The target was a DUF1456 family protein, possibly a single domain of it. Its binding site combined an acidic helix with the end of another helix and the loop that followed. The binder was a helical minibinder of 82 residues. Every structure and effect described here came from a computer's prediction of the interface, not from measurement.

Target sequence: MTNNEILRRIQHSLNLKNSQIIKAFEQADFAVAPNQVNDWLKADSDKSVSKMKDKELALFLNGFINLKRGKKDGEQPKPEQKLTNNMIFMKLRIALNMKAEDVLDVLEVVGISLSKYEIGAYFRKPNNKNYKACEDQMLCDFLNGVQFTNRPDSEEFIA

Starting binder: LEEEIARMSPKEQAAFLSRMYRDLRASAKGPTPEVEERARFLVRQIAKLIAALRASGEDPELLKEVIELYIEYLEWRPALRQ

Predicted complex (target, then binder):
């Protein structure tokens, strides 16, 4: 799954306007042009698509955390050069102010039942014995559950 | 219980899940493991019913009612944990 697809899924699940994406980048002290955002949001099959780098998606997510939770004074977190689905999952959880129980509730809506122990494995450090790599399908399922929770009257799902 | 709910009509399911929600809300004193398990069962059944009603398209008023139940549930969950 490309970073462009992840951004499109985030935008859809949270009903973000392009202006809110631009504002999220501004909250990470990074300016983006509207054309750049448009080019990132194009389908992967579009010949004019601009490939989104891991660092750029990380900047968006860090700025989105600031937009949702408030921006603290001082040095901002440095964006990861390599971004895993686990890191994306964690950043989304932080931005949405979700406790473990909230994540479990969201996953239950899409038919995934996990214990608090099992969900915790996705948020541990990679060198932890109990670390579980977040597959693309888990990230997609989480975002679909977030969509259903935030937009319960919407008929638009990404399969 | 899940199989019994699945045999109900959509209208019967909506009434049953609404009662289950009201009973859970009235009796729950906090986010105990027991309450959390019952709440997750409830939301799973609500989500299944919404999906079925969207797929059939036959009863848009009932769909609206079940979505309203789901929204009420979503407001209650954080309040319970305060």
């Amino acid at each position: 799954m490309t970073n462009n697809e992840i951004l499109r899924r985030i935008q859809h699940s949270l009903n973000l306007k392009n202006s809110q994406i631009i504002k999220a980048f501004e909250q990470a002290d990074f300016a983006v042009a509207p054309n750049q955002v448009n080019d990132w949001l194009k389908a992967d099959s579009d010949k004019s698509v601009s490939k989104m780098k891991d660092k750029e998606l990380a900047l968006f997510l860090n700025g989105f955390i600031n937009l949702k939770r408030g921006k603290k004074d001082g040095e901002q977190p440095k964006p990861e050069q390599k971004l895993t689905n686990n890191m994306i999952f964690m950043k989304l959880r932080i931005a949405l102010n979700m406790k473990a129980e909230d994540v479990l509730d969201v996953l239950e809506v899409v038919g995934i039942s996990l214990s608090k122990y099992e969900i915790g494995a996705y948020f541990r450090k990679p060198n932890n014995k109990n670390y579980k790599a977040c597959e693309d399908q888990m990230l997609c399922d989480f975002l679909n559950g977030v969509q259903f929770t935030n937009r319960p009257d919407s008929e638009e799902f990404i399969a | 219980l899940e199989e019994e709910i699945a045999r109900m009509s959509p209208k019967e399911q909506a009434a049953f899940l609404s009662r289950m929600y009201r009973d859970l809300r009235a009796s729950a004193k906090g986010p105990t493991p027991e309450v959390e398990e019952r709440a997750r069962f409830l939301v799973r059944q609500i989500a299944k019913l919404i999906a079925a009603l969207r797929a059939s398209g036959e009863d848009p008023e009932l769909l609206k009612e079940v979505i309203e139940l789901y929204i009420e549930y979503l407001e209650w969950r954080p309040a319970l944990r305060q």

The binder faced the target with helices 3 and 4. Its R40, R44, R77 and R81 formed salt bridges along the acidic helix, which carried target D102, D105 and E108. Binder V43, A47, I50 and Y70 covered a more hydrophobic patch around target V109, F148 and P152, while binder R54 reached the loop. Each candidate was compared with the parent, meaning the best design up to that point.

The first candidate changed R to I at position 77, in helix 4, and ranked about the same as the parent. The arginine had formed a salt bridge with target D105, whereas isoleucine found no lasting partner. The binder shifted: its R40 moved from target L104 and E108 toward E101, and its A47 and K48 settled against E108. That bridge appeared dispensable, perhaps because other arginines also paired with D105. The mutation was not kept.

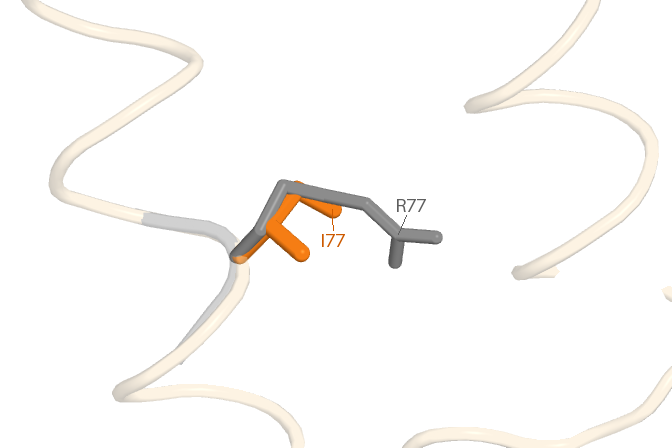
R to I at position 77, with the old binder laid onto the new pose, the old side chain gray and the new one orange; target residues, blue in close-ups, were too distant to draw. Here and below, any dashes link polar atoms that lie close in one sampled model; only those that persist from model to model count as bonds in the text.

Changing R to K at position 54, in helix 3, gave a candidate that ranked better. Lysine preserved the hydrogen bonds to the backbone of target P152 and S154 and also lay against D153. Elsewhere, binder R40 added packing against target D105, and binder I71 lost touch with P152. The shorter side chain may have fitted its positive charge more neatly into this acidic loop. This candidate became the parent.

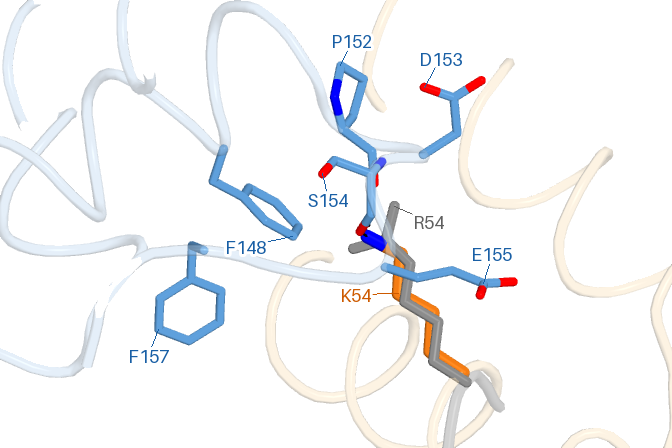
R to K at position 54, beside target F148, P152, D153 and S154.

With V to G at position 43, in helix 3, the design was expected to be a much weaker binder. Valine had rested against target E108 and V109, and the candidate could not be placed reliably on the target. Glycine offers no side chain for packing and tends to loosen helices, either of which could have contributed. V43 stayed.

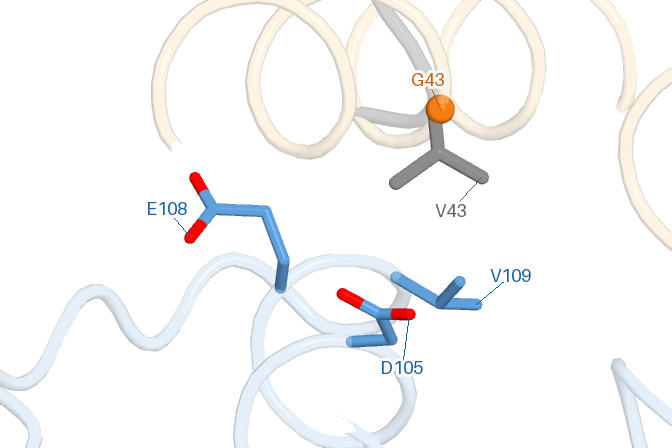
V to G at position 43, laid onto the parent's pose near target D105, E108 and V109.

A mutation of K to Q at position 54 ranked far worse. No dependable arrangement emerged to compare with lysine's hold on target P152, D153 and S154. Glutamine can donate hydrogen bonds but is neutral, which suggested that the loop favored the positive charge shared by lysine and arginine. The parent kept K54.

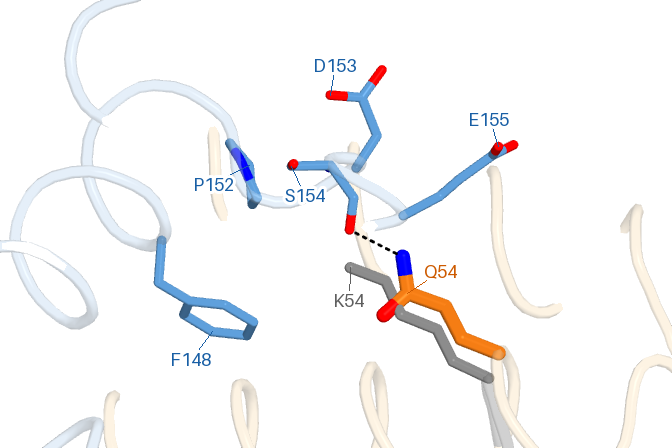
K to Q at position 54, with target F148 and the loop from P152 to E155.

The next candidate, A to F at position 47 in helix 3, ranked far worse and was set aside. Alanine had sat against target V109 and F148, but with phenylalanine the binding geometry was uncertain. An aromatic ring is chemically suited to such neighbors, so the difficulty may have lain in how this particular parent accommodated the extra bulk.

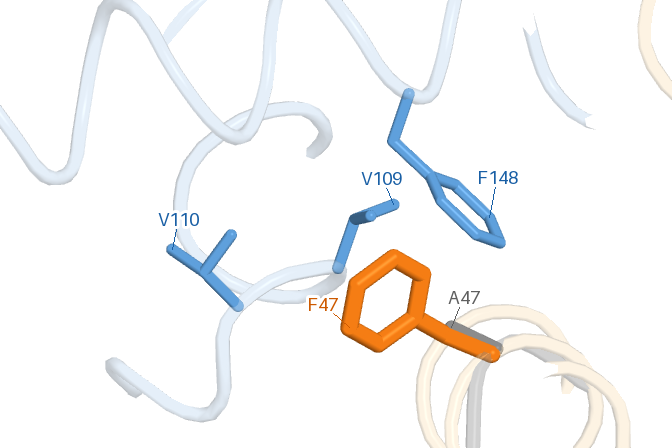
A to F at position 47, laid onto the parent's pose beside target V109, V110 and F148.

Mutating R to Y at position 81, in helix 4, was expected to give a much weaker binder. Arginine had leaned on target E101 and formed salt bridges with D102 and D105, while the tyrosine candidate yielded no trustworthy complex. A neutral ring was probably a poor substitute for a flexible cation among these carboxylates. R81 was retained.

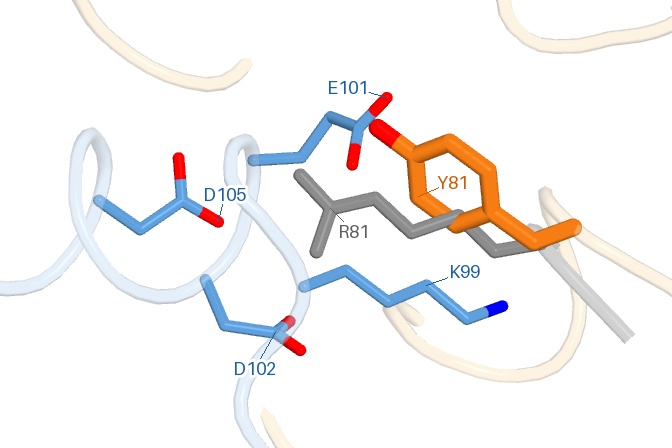
R to Y at position 81, near target K99, E101, D102 and D105.

The candidate carrying L to R at position 74, in helix 4, ranked far better. Leucine had simply touched target T149, whereas arginine maintained that contact and added a hydrogen bond to its backbone. Carbonyl groups near the end of a helix often lack partners, so a long, positively charged donor plausibly suited this spot. Binder R40 lost its packing against target D105 but held the salt bridge. R74 joined K54 in the new parent.

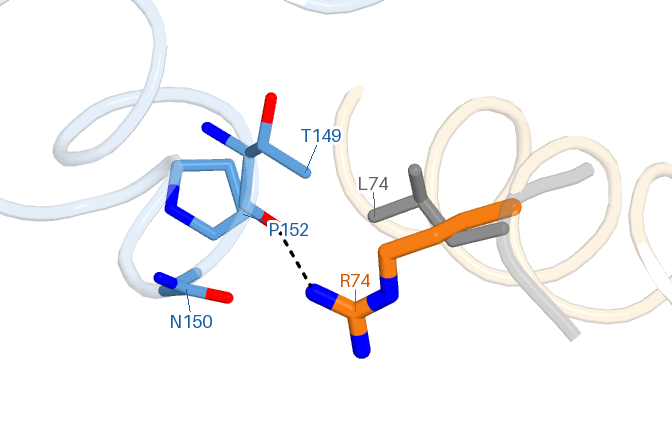
L to R at position 74, with target T149, N150 and P152.

After a change of R to A at position 40, in helix 3, the design ranked far worse. Arginine had stretched across target L104 and E108 and paired with D105. Alanine reached only E108, so the loss of both length and charge was the likely cost. The parent was unchanged.

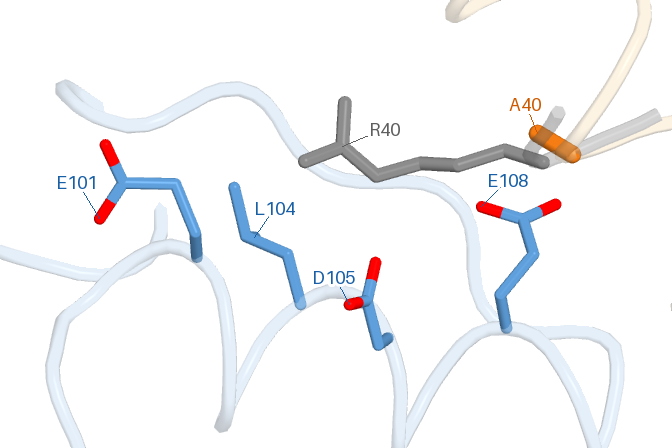
R to A at position 40, facing target E101, L104, D105 and E108.

Two mutations came together next, A to V at position 47 and R to K at position 74, and the candidate was expected to be a much weaker binder. Valine still met target V109 and F148, and lysine still touched T149 and bonded to its backbone. The only contact lost was between binder V43 and target V109. These small differences did not explain so large a drop, and neither mutation could be blamed alone. Both were dropped.

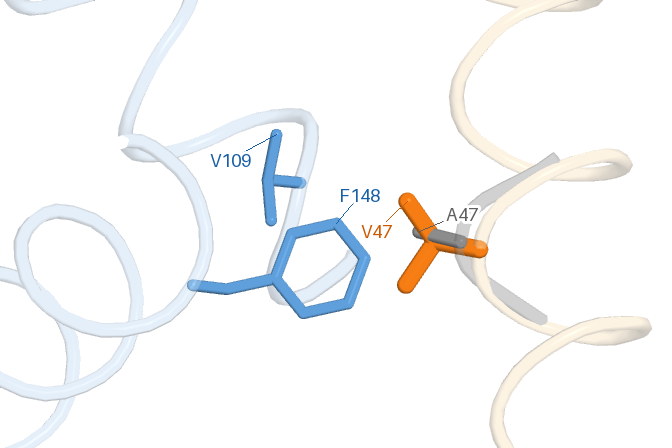
A to V at position 47, beside target V109 and F148.

A candidate with R to T at position 40 ranked far worse. Threonine touched target E108 and formed a hydrogen bond with it, but gave up arginine's contact with L104 and salt bridge to D105. An unfavorable approach between binder E36 and target D105 also disappeared, without rescuing the design. As with alanine, the result pointed to a need for reach and positive charge, and R40 remained.

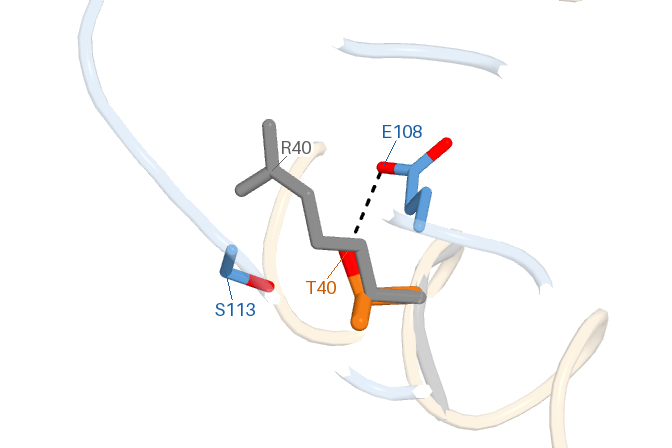
R to T at position 40, with the old binder laid onto the new pose near target E108 and S113.

Combining Y to R at position 70 with R to N at position 74, both in helix 4, produced a candidate that ranked far worse. In the parent, Y70 had covered target F148, T149 and P152, and R74 had bonded to the T149 backbone. The candidate's placement was too uncertain to interpret. Losing the aromatic surface, shortening the hydrogen bond donor, or both could have been responsible, and neither mutation was kept.

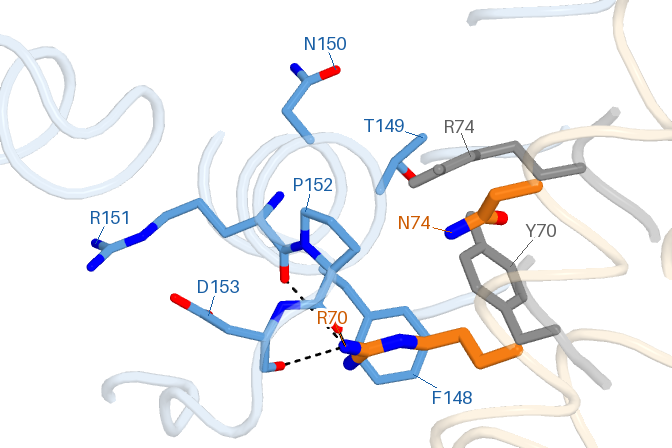
Y to R at position 70 and R to N at position 74, along target residues F148 to D153.

The pairing of S to A at position 18, in helix 2, and I to R at position 71, in helix 4, ranked worse. Position 18 had no persistent target contact before or after, and R71 only grazed target P152 and D153, where isoleucine had made no stable contact. Binder Y70 and Y73 gained hydrogen bonds to target T149 and D105, respectively, but binder R81 lost its bridge to D105 and binder V43 parted from V109. Those losses may have outweighed the gains. The parent stood.

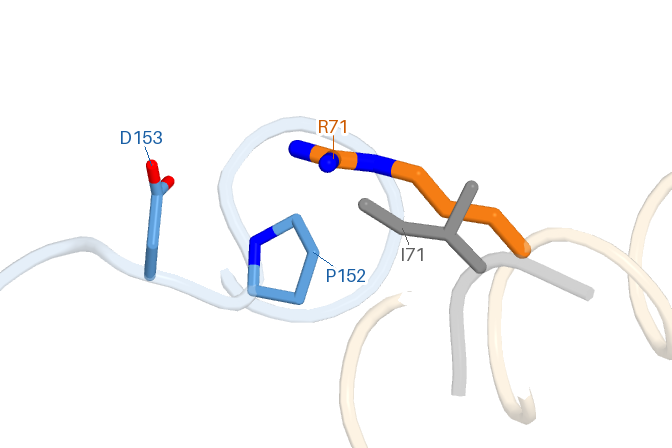
I to R at position 71, near target P152 and D153.

With V to Y at position 43 and K to Y at position 54, the candidate was expected to be a much weaker binder and was discarded. Valine had fitted against target E108 and V109 and lysine had held the loop, but no convincing complex was predicted with the tyrosines. Crowding at position 43 and lost charge at position 54 were both plausible causes.

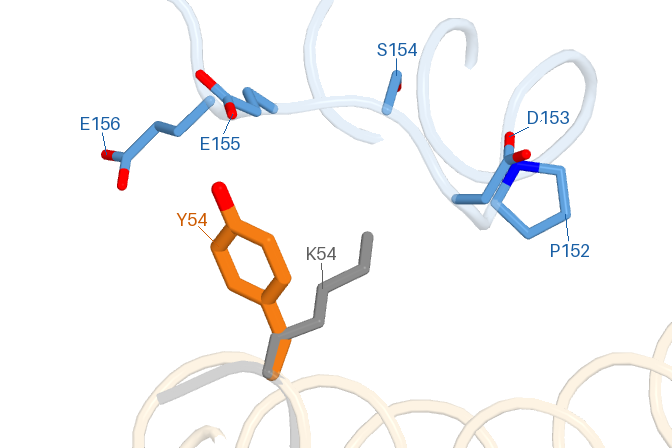
K to Y at position 54, laid onto the parent's pose beside target residues P152 to E156.

Another candidate joined K to N at position 54 with R to V at position 74, and it ranked far worse. Both original side chains had donated hydrogen bonds to the target backbone, K54 at P152 and S154 and R74 at T149. Asparagine is shorter and neutral, and valine's side chain cannot form such bonds, which may explain why the binder found no well-defined position. Neither mutation went forward.

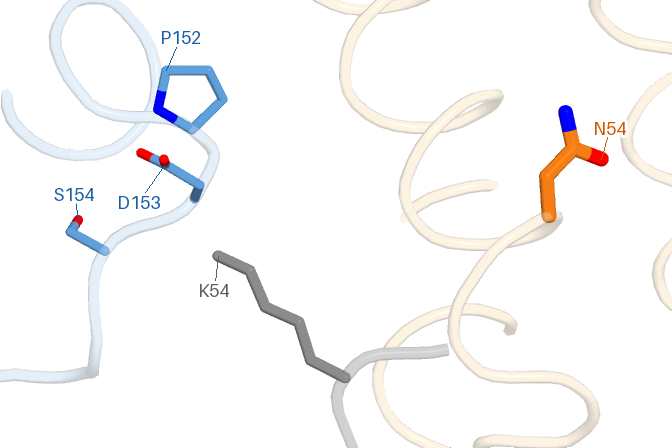
K to N at position 54, laid onto the parent's pose with target P152, D153 and S154.

Changing A to F at position 51, in helix 3, together with P to K at position 78, in helix 4, was expected to give a stronger binder. Alanine had made no regular contact, whereas phenylalanine reached target F148 and F157. Binder K54 meanwhile stopped touching D153. Position 78 did not engage the target in either form, though replacing proline could have steadied the helix. The aromatic packing was an attractive explanation, but the two effects were not separated. Both mutations entered the parent.

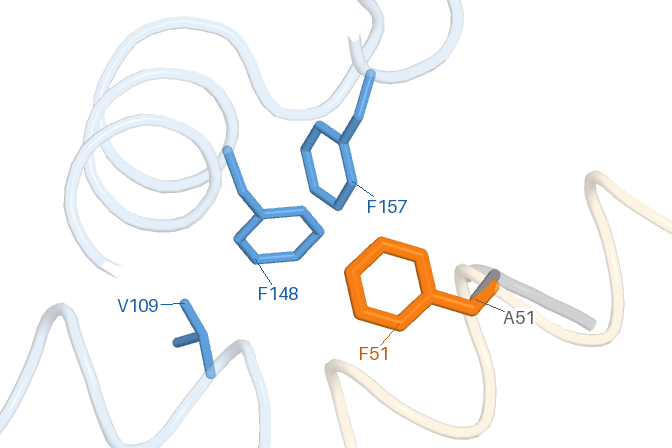
A to F at position 51, with target V109, F148 and F157.

On this parent, A to F at position 47 was tried again, and it ranked better. The ring kept alanine's contacts with target V109 and F148 and extended to P152, while binder Y70 gained a hydrogen bond to the T149 backbone. Nearby packing was redistributed, as binder V43, I50 and F51 let go of target V109, F148 and F157, respectively. The same mutation had ranked far worse before R74, F51 and K78 were present, so one or more of them presumably helped the interface accept the ring. F47 was carried forward.

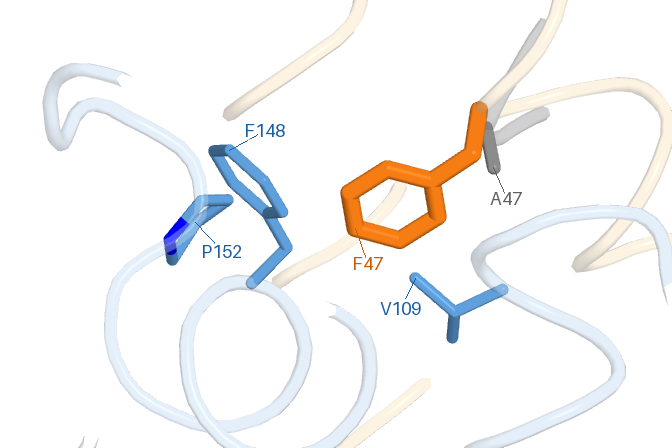
A to F at position 47, beside target V109, F148 and P152.

A candidate bearing R to Y at position 40 and K to I at position 54 ranked far worse and was not adopted. R40 had paired with target D105 and K54 had bonded to the loop backbone, and without them no reliable binding mode was found. Their shares of the loss were unknown, although neutral replacements at each position had already fared poorly alone.

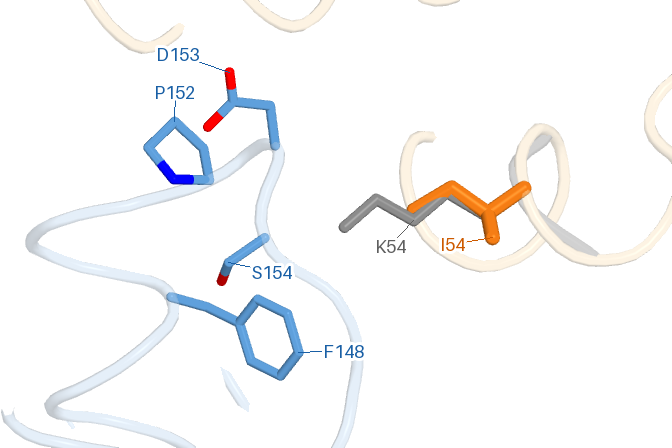
K to I at position 54, laid onto the parent's pose near target F148, P152, D153 and S154.

The best design overall therefore carried F47, F51, K54, R74 and K78. It ranked far better than the start, and its interface was predicted with confidence.

Final binder: LEEEIARMSPKEQAAFLSRMYRDLRASAKGPTPEVEERARFLVRQIFKLIFALKASGEDPELLKEVIELYIEYREWRKALRQ

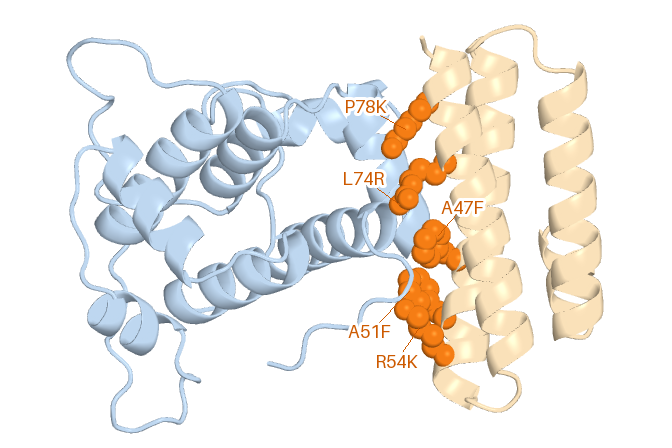
The whole final complex, with the target pale blue, the binder pale orange and the side chains that differed from the start as orange spheres.

Against the target's acidic helix, the predictions favored long, positive side chains: binder R40 toward D105, and binder R81 toward D102 and D105. Binder R44 paired with target E108 but was never varied, while R77 could be exchanged for isoleucine with little effect. At the other helix end and its loop, they favored cations able to bond to the target backbone, with lysine at binder position 54 and arginine at 74. Between these anchors, they favored hydrophobic cover around target V109, F148 and P152, from valine at binder position 43 and aromatic rings at 47, 51 and 70, although 51 and 70 were only changed alongside other positions. The changes to avoid, by these predictions, were neutral residues at 40, 54 or 81, glycine at 43, and added bulk at 47 without the surrounding mutations that appeared to support it.